Target, a DUF4325 domain-containing protein from Rhodospirillales: MATIKIKIYDVVGGGEFVDTSDGHKVHDLVAKAIESGDVADLSFQGGTQIITAFTNAAIGQLYNEFSEDEIRRHLRLTDLPDGFSDTLVKSINRAKRYFANKDDADSIEENE

Starting antibody Fv: VH: QVQLQQSGPELVKPGASVKISCKASGYISTSDAISWVKQRPGEGPEWIGRIIISIDIESSTGKFKDKATLTADKSSNTAYIHLSSLTSEDSAVYFCARKGDNGSFAYWGQGTTLTVSS VL: DIQMTQSPASLSASVGEAVTITCRLSENVGNEFAWYQQKQGKSPQLLVYRASSLAEGVPSRFSGSGSGTQFSLKINSLQPEDFGTYYCQHYWYWSFTFGGGTKLEIK

The two are predicted to dock like this:
């Protein structure tokens, strides 16, 4: 089990973590590390802005592919600014509710 | 009003693992986190990292990645620190702490003394 | 890594005197800075947050000042209950780092 450093700033090319396509690039790197049985060390260093369009694509989508236990074991966040936590939590909790109810797809909640 | 109650002292042998708990009362924010702090005798406190209880994902600087794993049980509003491969360097008091309205640690648990003794 | 130097490491003063404790940092943390008091065998207790704001219940003889890379805690008219160890702390951005401490002894 290795630790794979993923620096969002380098993937995005700047401190504004706001674009869905950048989110997908980050997602693919994290997913590759998890699939390999490695720990994804996802660094927020240098971030100045974050929105749910990015976090839904980058992190929320992981809950479609991996169990919560796999994500907890294989994803660590580093250098997370305090001001980013609320946006991240919104994306993760929405993803957990949506994907946890896959067997009951007709019960999926629509939330803003 | 906000209270953090930690599990009792631990005496363990080198190479063992230990799990220390911190139960929070009056805590309801979905974005709020519990931090863990290590303090060796005669030394200043050292921040280990934090666990965001609602999502059970830790954040830190990575310094303790090979020593400490932070987890949470949302249903019991309890945070945990798991310390592995213990050595005498891990003997310390471990505190849990929670931020107040202004980003500083306003609420502290009573501390849990860990002694690693051969 | 933001380096912090807290000084002095120890300090002895009489009841009624004023003392100043300082912290210097290698990087600018704005006002994301706090001071704590710790009595032996107890958890730290918040004194000052945001560099200069007193926490609830803290006597007005305590004051914090500074910004950026240099911060001070002043205690005017020391009382017997003020002995203990004092720690500075930044909570800038993504980490929380404490100073090495100042042991204050009342003489």
């Amino acid at each position: 089990m290795a630790t794979i450093k993923i620096k969002i700033y380098d993937v995005v090319g700047g401190g504004e973590f706001v674009d869905t396509s950048d989110g997908h690039k980050v997602h693919d790197l994290v997913a590759k590390a998890i699939e390999s049985g490695d720990v994804a060390d996802l660094s927020f260093q240098g971030g100045t802005q974050i929105i749910t369009a990015f976090t839904n694509a980058a992190i929320g989508q992981l809950y479609n592919e991996f169990s919560e236990d796999e994500i907890r074991r294989h994803l660590r966040l580093t250098d997370l600014p305090d001001g980013f936590s609320d946006t991240l939590v919104k994306s993760i909790n929405r993803a957990k509710r949506y994907f946890a109810n896959k067997d009951d797809a007709d019960s999926i909640e629509e939330n803003e | 009003q906000v209270q953090l109650q930690q599990s009792g002292p631990e005496l363990v042998k080198p190479g063992a693992s230990v799990k220390i708990s911190c139960k929070a009362s009056g805590y309801i924010s979905t974005s709020d986190a519990i931090s863990w702090v290590k303090q060796r005798p005669g030394e200043g406190p050292e921040w280990i990292g934090r666990i965001i209880i609602s999502i059970d994902i830790e954040s830190s600087t990575g310094k303790f990645k090979d020593k400490a794993t932070l987890t949470a049980d949302k249903s019991s509003n309890t945070a945990y620190i798991h310390l592995s491969s213990l050595t005498s360097e891990d003997s310390a008091v471990y505190f849990c702490a929670r931020k107040g309205d202004n980003g500083s640690f306003a609420y502290w648990g009573q501390g849990t003394t860990l002694t690693v003794s051969s | 890594d933001i380096q912090m130097t807290q000084s002095p490491a120890s300090l002895s003063a009489s009841v009624g005197e004023a003392v100043t404790i300082t912290c210097r940092l290698s990087e600018n943390v704005g006002n994301e800075f706090a001071w704590y008091q710790q009595k032996q065998g107890k958890s730290p207790q918040l004194l000052v947050y945001r560099a200069s704001s007193l926490a609830e219940g803290v006597p007005s003889r305590f004051s914090g000042s500074g910004s950026g890379t240099q911060f001070s805690l002043k205690i005017n008219s020391l009382q017997p209950e003020d002995f203990g160890t004092y720690y500075c702390q930044h909570y800038w951005y993504w980490s929380f780092t404490f100073g090495g401490g100042t042991k204050l002894e009342i003489k």

The site spans a target strand from Leu75 to Thr78, the loop from Asp79 to Pro81, and neighbouring helices bearing Arg72, Asp82, Asp86, Val89 and Ile92. Numbering is sequential along each chain. Antibody residues are marked VH or VL, and unmarked residues are the target's. All structures and binding effects described here come from computation, not experiment.

At the outset, CDR-H2 runs alongside the strand, with backbone hydrogen bonds from VH Glu58 and the framework's VH Ser60. VH Ile55 and VH Ile57 cover hydrophobic side chains. Salt bridges join VH Asp56 to Arg72, VH Glu58 to Arg76, and VH Arg50 and VH Lys99 to Asp82, while CDR-L3 lies against the loop. Each step mutates the parent, the best design so far, and is compared with it.

## Step 1: VH S31T + I52R

With VH S31T + I52R, predicted affinity falls, and no reliable binding pose emerges. In the parent, VH Ser31 in CDR-H1 hydrogen-bonds to Asp86, and VH Ile52 in CDR-H2 grazes Leu80, Ser85 and Val89. Threonine keeps a hydroxyl but adds a methyl, while arginine brings charge to a largely nonpolar spot. Either could be responsible.

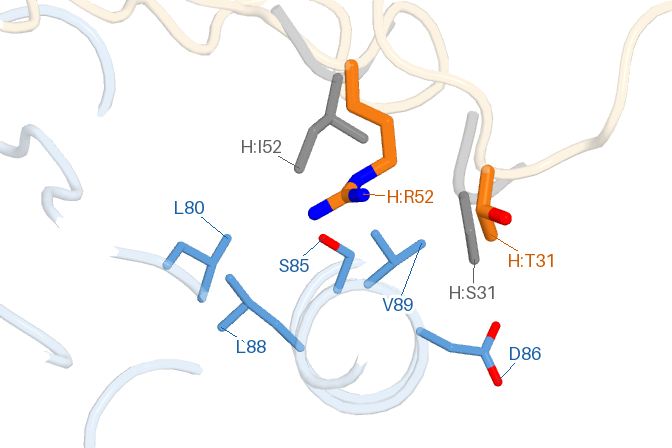
VH S31T + I52R overlaid on the parent's pose near Leu80, Asp86 and Val89, with old side chains gray, new ones orange and target residues blue. Dashes in these pictures mark polar contacts in a single prediction; some don't hold up in repeat predictions, and the text doesn't count them.

## Step 2: VL W94Y

VL W94Y has a positive predicted effect and is carried forward. The CDR-L3 tryptophan packs against Gln45, Asp79 and Leu80 and hydrogen-bonds to Asp79. Tyrosine retains only the packing on Asp79 and Leu80. The contacts do not explain the gain, though a smaller ring may fit the loop more easily.

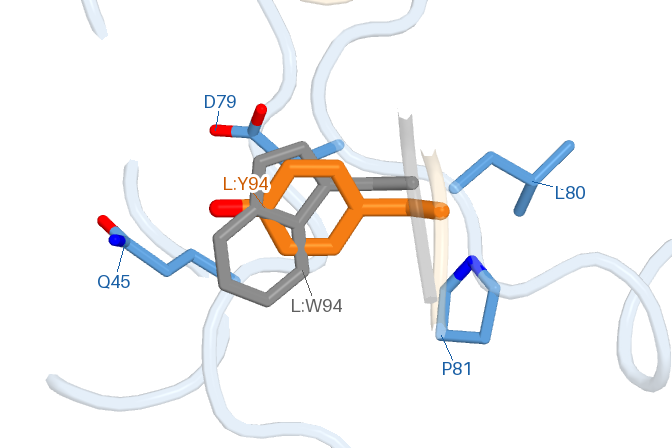
VL W94Y beside Gln45, Asp79, Leu80 and Pro81.

## Step 3: VH R50K + I55L

VH R50K + I55L makes the modelled interaction much weaker, leaving the pose uncertain. VH Arg50 bonds to the Leu80 backbone and pairs with Asp82, while VH Ile55 rests on Val89 and Ile92, its backbone bonding to Lys96. Charge and hydrophobicity are conserved, so reach or shape probably matters at one or both of these CDR-H2 positions.

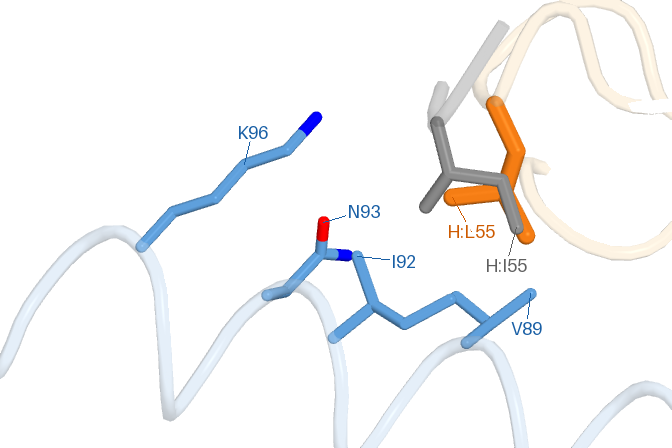
VH I55L near Val89, Ile92, Asn93 and Lys96.

## Step 4: VH E58K

Predicted affinity falls sharply with VH E58K, and the complex cannot be modelled with confidence. In this parent, VH Glu58 holds the strand through a backbone hydrogen bond with Leu77. Lysine could make that bond too, so the likelier problem is its positive charge near Arg72 and Arg76.

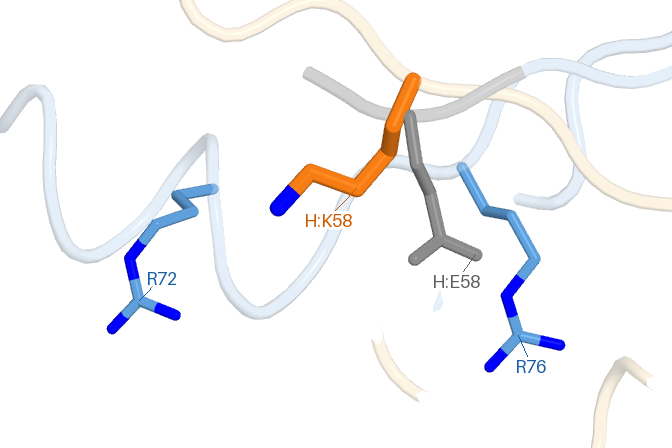
VH E58K overlaid on the parent's pose near Arg72 and Arg76.

## Step 5: VH T30Q + I55M

For VH T30Q + I55M, the predicted effect is strongly negative, with no dependable pose. VH Thr30 in CDR-H1 only brushes Val89, whereas VH Ile55 packs on Val89 and Ile92. Flexible methionine may cover this helical surface less well than branched isoleucine, but the longer glutamine could also interfere.

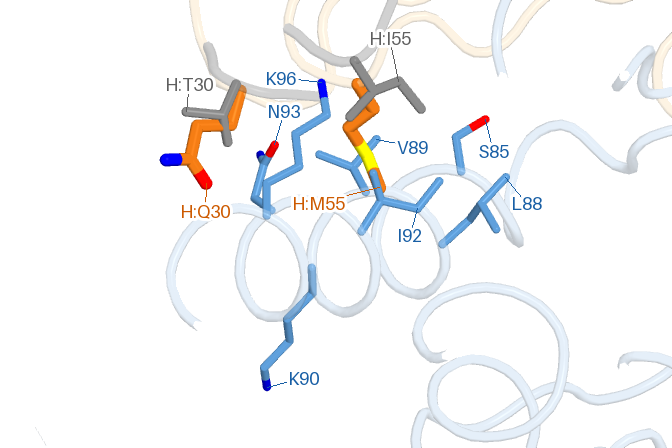
VH T30Q + I55M overlaid on the parent's pose near Val89, Ile92 and Lys96.

## Step 6: VL Y93W + Y94L

The modelled interaction gets far weaker with VL Y93W + Y94L, and the pose is unresolved. VL Tyr93 packs on Pro81 and bonds to the backbones of Gly47 and Asp82, while VL Tyr94 covers Asp79 and Leu80. Enlarging one ring and removing the other plausibly spoils the fit of CDR-L3 to the loop.

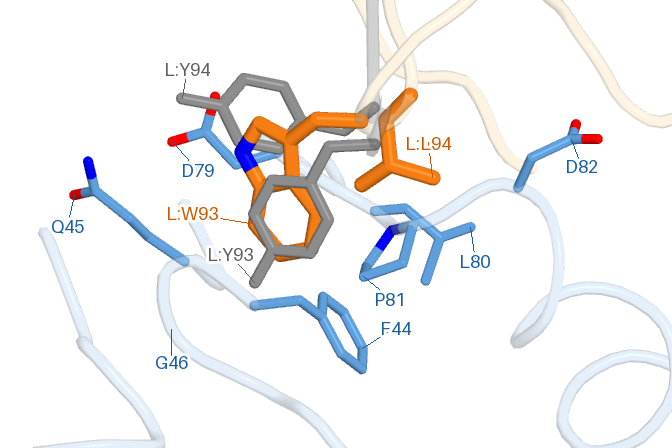
VL Y93W + Y94L overlaid on the parent's pose near Gln45 and the Asp79 to Asp82 segment.

## Step 7: VH S31R

VH S31R causes a large fall in predicted affinity, and no convincing pose remains. Arginine might seem a natural partner for Asp86, but serine already reaches that carboxylate with a short hydrogen bond donor. A long side chain probably has too little room against the helix.

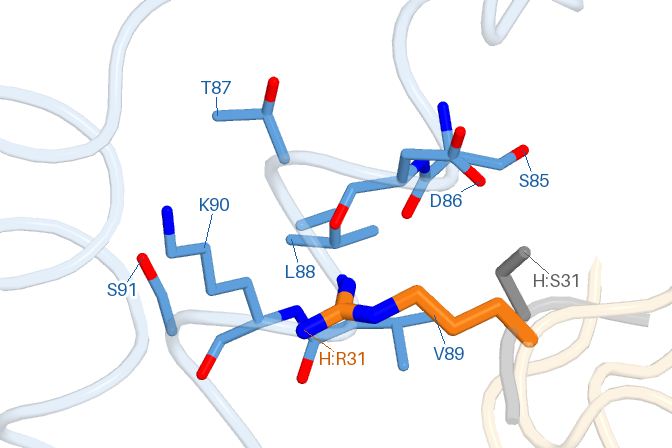
VH S31R overlaid on the parent's pose near Ser85, Asp86 and Val89.

## Step 8: VH S54Y + E58K

Combining VH S54Y + E58K has a strongly negative predicted effect, without a trustworthy pose. VH Ser54 in CDR-H2 lightly touches Val89, Asn93 and Lys96, and VH Glu58 pairs with the Leu77 backbone. The lysine is damaging alone, so this step shows only that tyrosine does not rescue it.

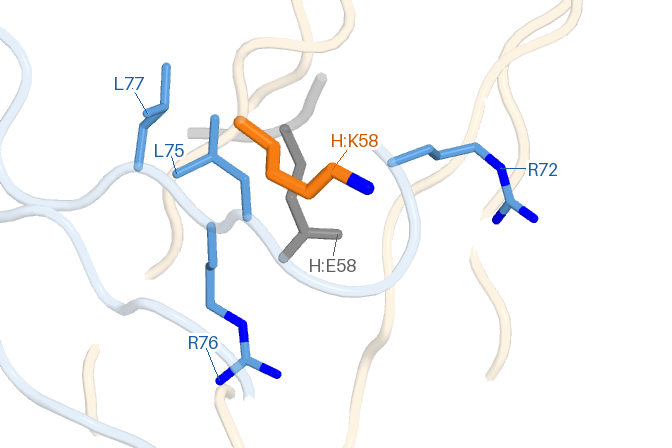
VH E58K overlaid on the parent's pose near Arg72, Arg76 and Leu77.

## Step 9: VH E58Q + VL Y93G

Under VH E58Q + VL Y93G, the modelled interaction gets weaker. VH Gln58 keeps the backbone bond with Leu77 and adds packing on Arg76. VL Gly93 loses the tyrosine's contacts with Gly47, Pro81 and Asp82, and VH Ser60 loses its backbone bond with Asp79. Removing the ring is the likelier cause, although it is not tested alone.

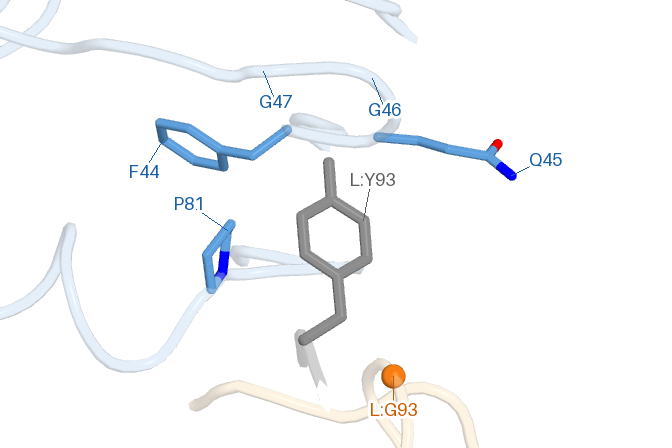
VL Y93G near Gln45, Gly47 and Pro81.

## Step 10: VH T30P + I57L

Predicted affinity rises with VH T30P + I57L, and this variant becomes the parent. VH Pro30 brushes Val89 as threonine did, and VH Leu57 packs on Leu77 as isoleucine did. A backbone hydrogen bond from framework VH Lys65 to Arg76 reappears. Proline may stiffen CDR-H1 or leucine may sit better, but the contacts cannot separate these possibilities.

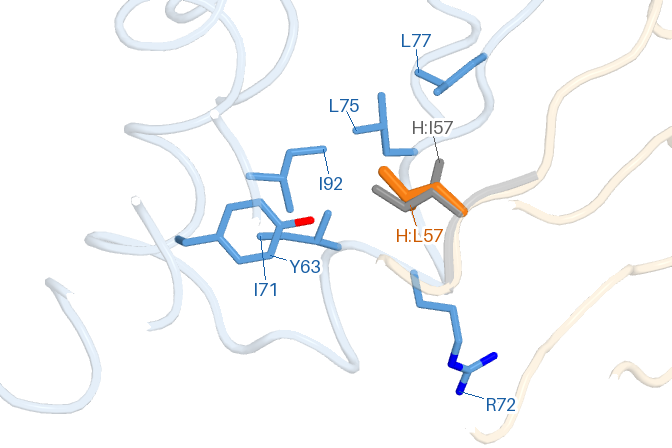
VH I57L among Tyr63, Ile71, Leu75, Leu77 and Ile92.

## Step 11: VH R50F

The predicted effect of VH R50F is strongly negative. Phenylalanine packs on Leu80 but can neither bond to its backbone nor pair with Asp82. VH Ser59 also loses its packing on Leu80, and VH Ser60 its backbone bonds with Leu77 and Asp79. Arginine's long, polar side chain therefore appears to help seat this whole stretch.

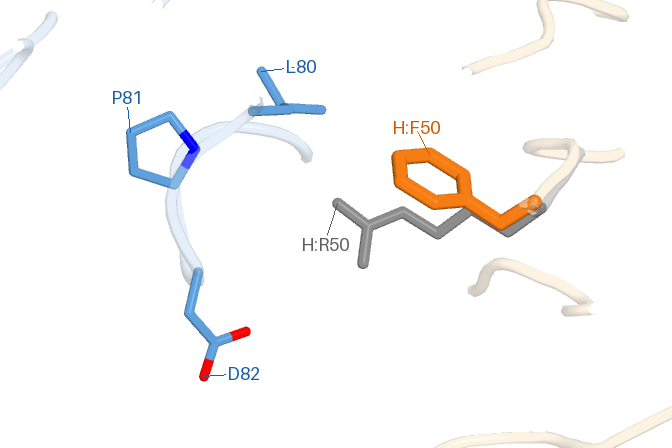
VH R50F beside Leu80, Pro81 and Asp82.

## Step 12: VH L57F

VH L57F makes the modelled interaction weaker. The ring reaches Ile71 and Leu75 as well as Leu77, and CDR-L3 gains contacts with Gln45 and Gly46. However, VH Glu58 loses its backbone bond with Leu77. The extra bulk probably pushes CDR-H2 away from the strand, costing more than the added packing returns.

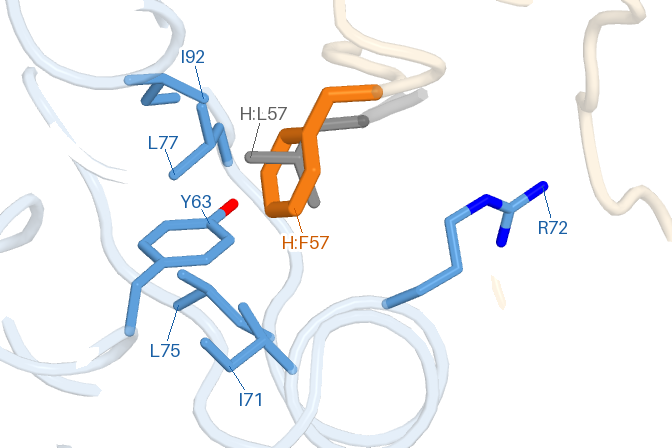
VH L57F among Ile71, Leu75 and Leu77.

## Step 13: VH P30I + S59R

With VH P30I + S59R, predicted affinity falls steeply and the pose becomes unreliable. VH Pro30 makes only glancing contact with Val89, but VH Ser59 in CDR-H2 lies against Leu77 and Leu80. Arginine would plausibly crowd those leucines, and losing the proline may contribute.

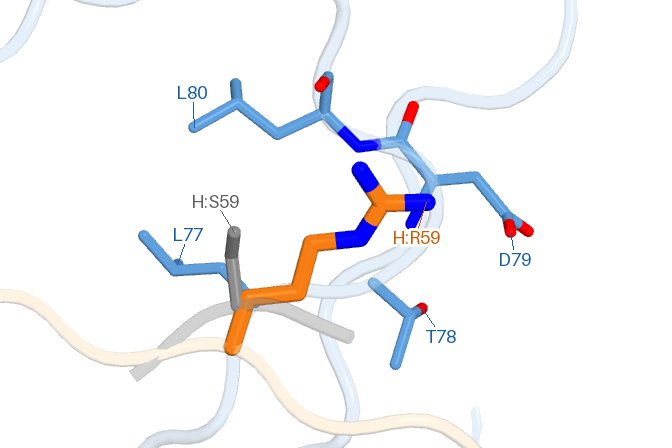
VH S59R overlaid on the parent's pose near Leu77, Thr78 and Leu80.

## Step 14: VH L57Y + VL Y94N

VH L57Y + VL Y94N leaves the modelled interaction much weaker, with no credible pose. The parent packs VH Leu57 on Leu77 and VL Tyr94 on Asp79 and Leu80. Tyrosine at VH 57 may repeat phenylalanine's crowding, while asparagine at VL 94 gives up an aromatic surface. Their shares of the loss are unknown.

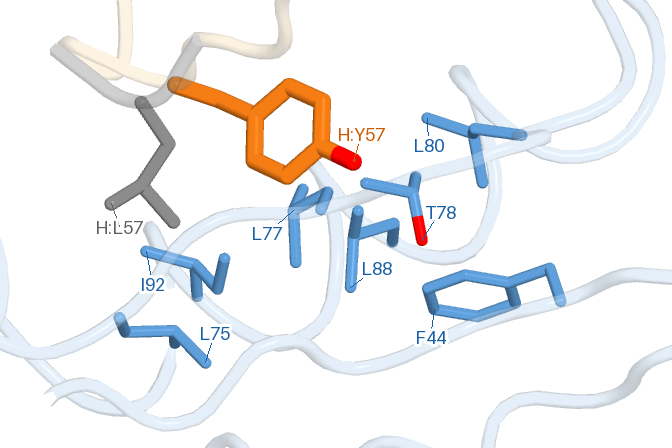
VH L57Y overlaid on the parent's pose near Leu75, Leu77 and Ile92.

## Step 15: VH S59G + VL W92Y

For VH S59G + VL W92Y, the predicted effect is positive, and both mutations are kept. Serine's packing on Leu77 and Leu80 gives way to light glycine contact with Leu77 and Thr78. Neither ring at VL 92, in CDR-L3, touches the target consistently.

The surroundings rearrange. VH Leu57 gains packing on Ile71, and VH Glu58 on Arg76. VH Arg50 leaves Leu80 and Asp82 to bond with the Leu77 backbone, which VH Ser60 releases. Glycine may let CDR-H2 settle differently, though an indirect VL effect is possible. The VH Arg50 salt bridge seems dispensable.

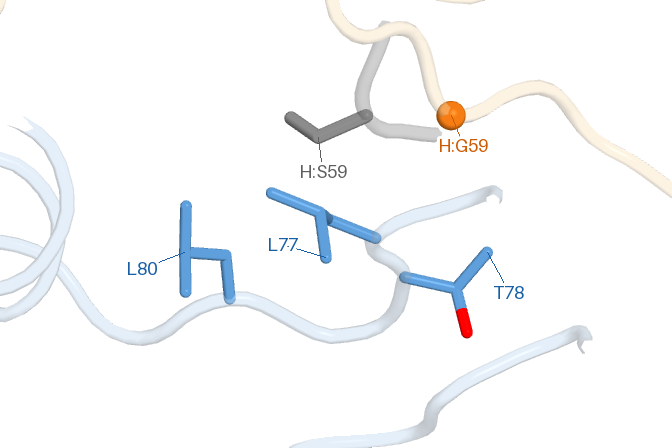
VH S59G beside Leu77, Thr78 and Leu80.

## Step 16: VH R50Q + L57N

A large fall in predicted affinity follows VH R50Q + L57N, and no pose is well supported. Glutamine may be too short to replace arginine's bond to the Leu77 backbone. Asparagine puts a polar amide where leucine packs on Ile71 and Leu77. Either change could unseat CDR-H2.

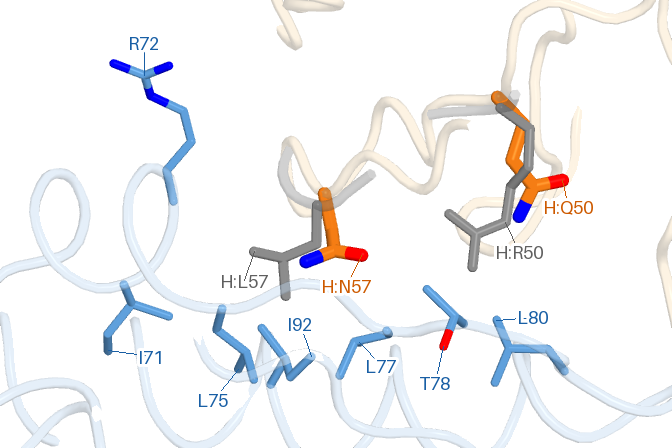
VH R50Q + L57N near Ile71, Leu77 and Leu80.

## Step 17: VH L57I

Reverting with VH L57I makes the modelled interaction weaker. Isoleucine still packs on Leu77 but touches Leu75 in place of Ile71. The isomers are equal in size, so leucine's more distant branch point probably suits this patch better. This also suggests that leucine contributes to the gain in step 10.

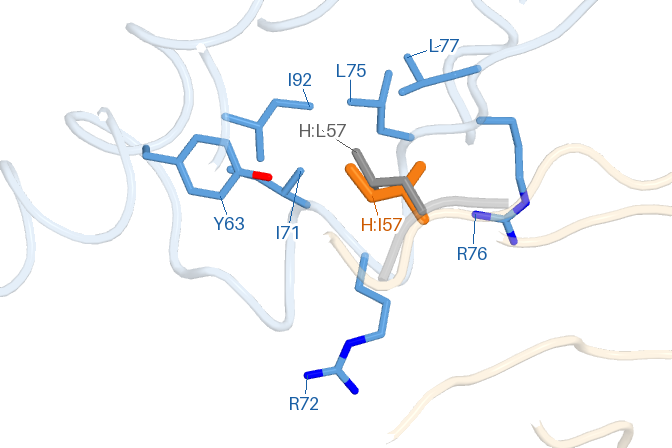
VH L57I among Ile71, Leu75 and Leu77.

## Step 18: VH A33S + E58Q

With VH A33S + E58Q, predicted affinity rises, and the pair is retained. Neither residue at VH 33, in CDR-H1, makes steady target contact. VH Gln58 gives up the parent's salt bridge with Arg76 but still packs on it and bonds to the Leu77 backbone. VL Tyr94 loses packing that it has in this parent with Gln45. The contacts leave the gain unexplained, but a negative charge at VH 58 appears unnecessary.

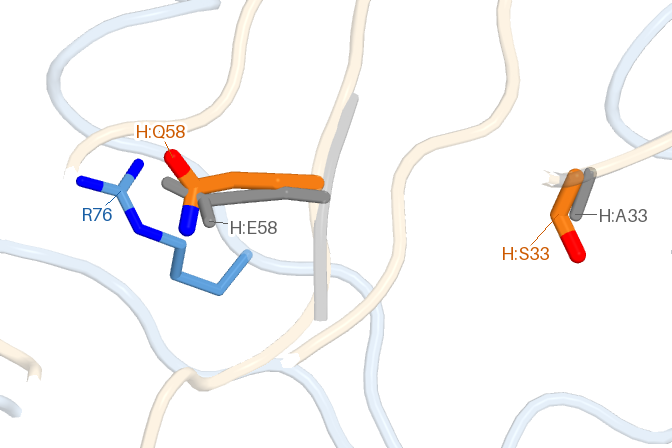
VH A33S + E58Q, with Arg76 drawn on the target.

## The resulting design

The best design overall is that of step 18: VH: QVQLQQSGPELVKPGASVKISCKASGYISPSDSISWVKQRPGEGPEWIGRIIISIDLQGSTGKFKDKATLTADKSSNTAYIHLSSLTSEDSAVYFCARKGDNGSFAYWGQGTTLTVSS VL: DIQMTQSPASLSASVGEAVTITCRLSENVGNEFAWYQQKQGKSPQLLVYRASSLAEGVPSRFSGSGSGTQFSLKINSLQPEDFGTYYCQHYYYYSFTFGGGTKLEIK

It carries VH T30P + A33S + I57L + E58Q + S59G and VL W92Y + W94Y. Its predicted binding is far stronger than the starting design's, and its interface is modelled with confidence.

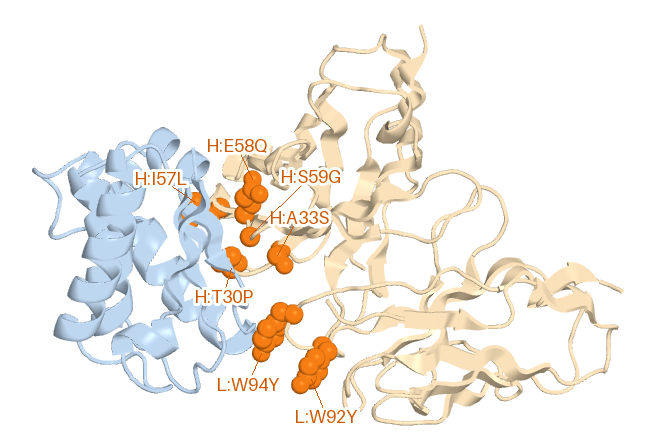
The final complex, with the target pale blue, the binder pale orange and side chains that differ from the start as orange spheres.

## What the target wants

The predictions favor a CDR-H2 that lies close along the target strand, with VH 58 bonded to the Leu77 backbone and VH Arg50 reaching that backbone too. Leucine at VH 57 covers Ile71, Arg72 and Leu77, and outperforms both isoleucine and phenylalanine. Glutamine or glutamate suits VH 58 beside Arg76, and the best design has glycine at VH 59.

On the helices, the favored design places VH Ile55 on Val89 and Ile92, a small VH Ser31 at Asp86, and VH Lys99 in a salt bridge with Asp82. Tyrosines at VL 93 and VL 94 complete the site against Gln45, Asp79 and Pro81. Support for VH Ile55 and VL Tyr93 comes from combined mutations, and VH Lys99 is never varied.

The predictions most clearly disfavor lysine at VH 58, arginine at VH 31, and phenylalanine at VH 50 or VH 57. Added packing or complementary charge is no guarantee of a predicted gain, and close fit along the strand appears to matter more.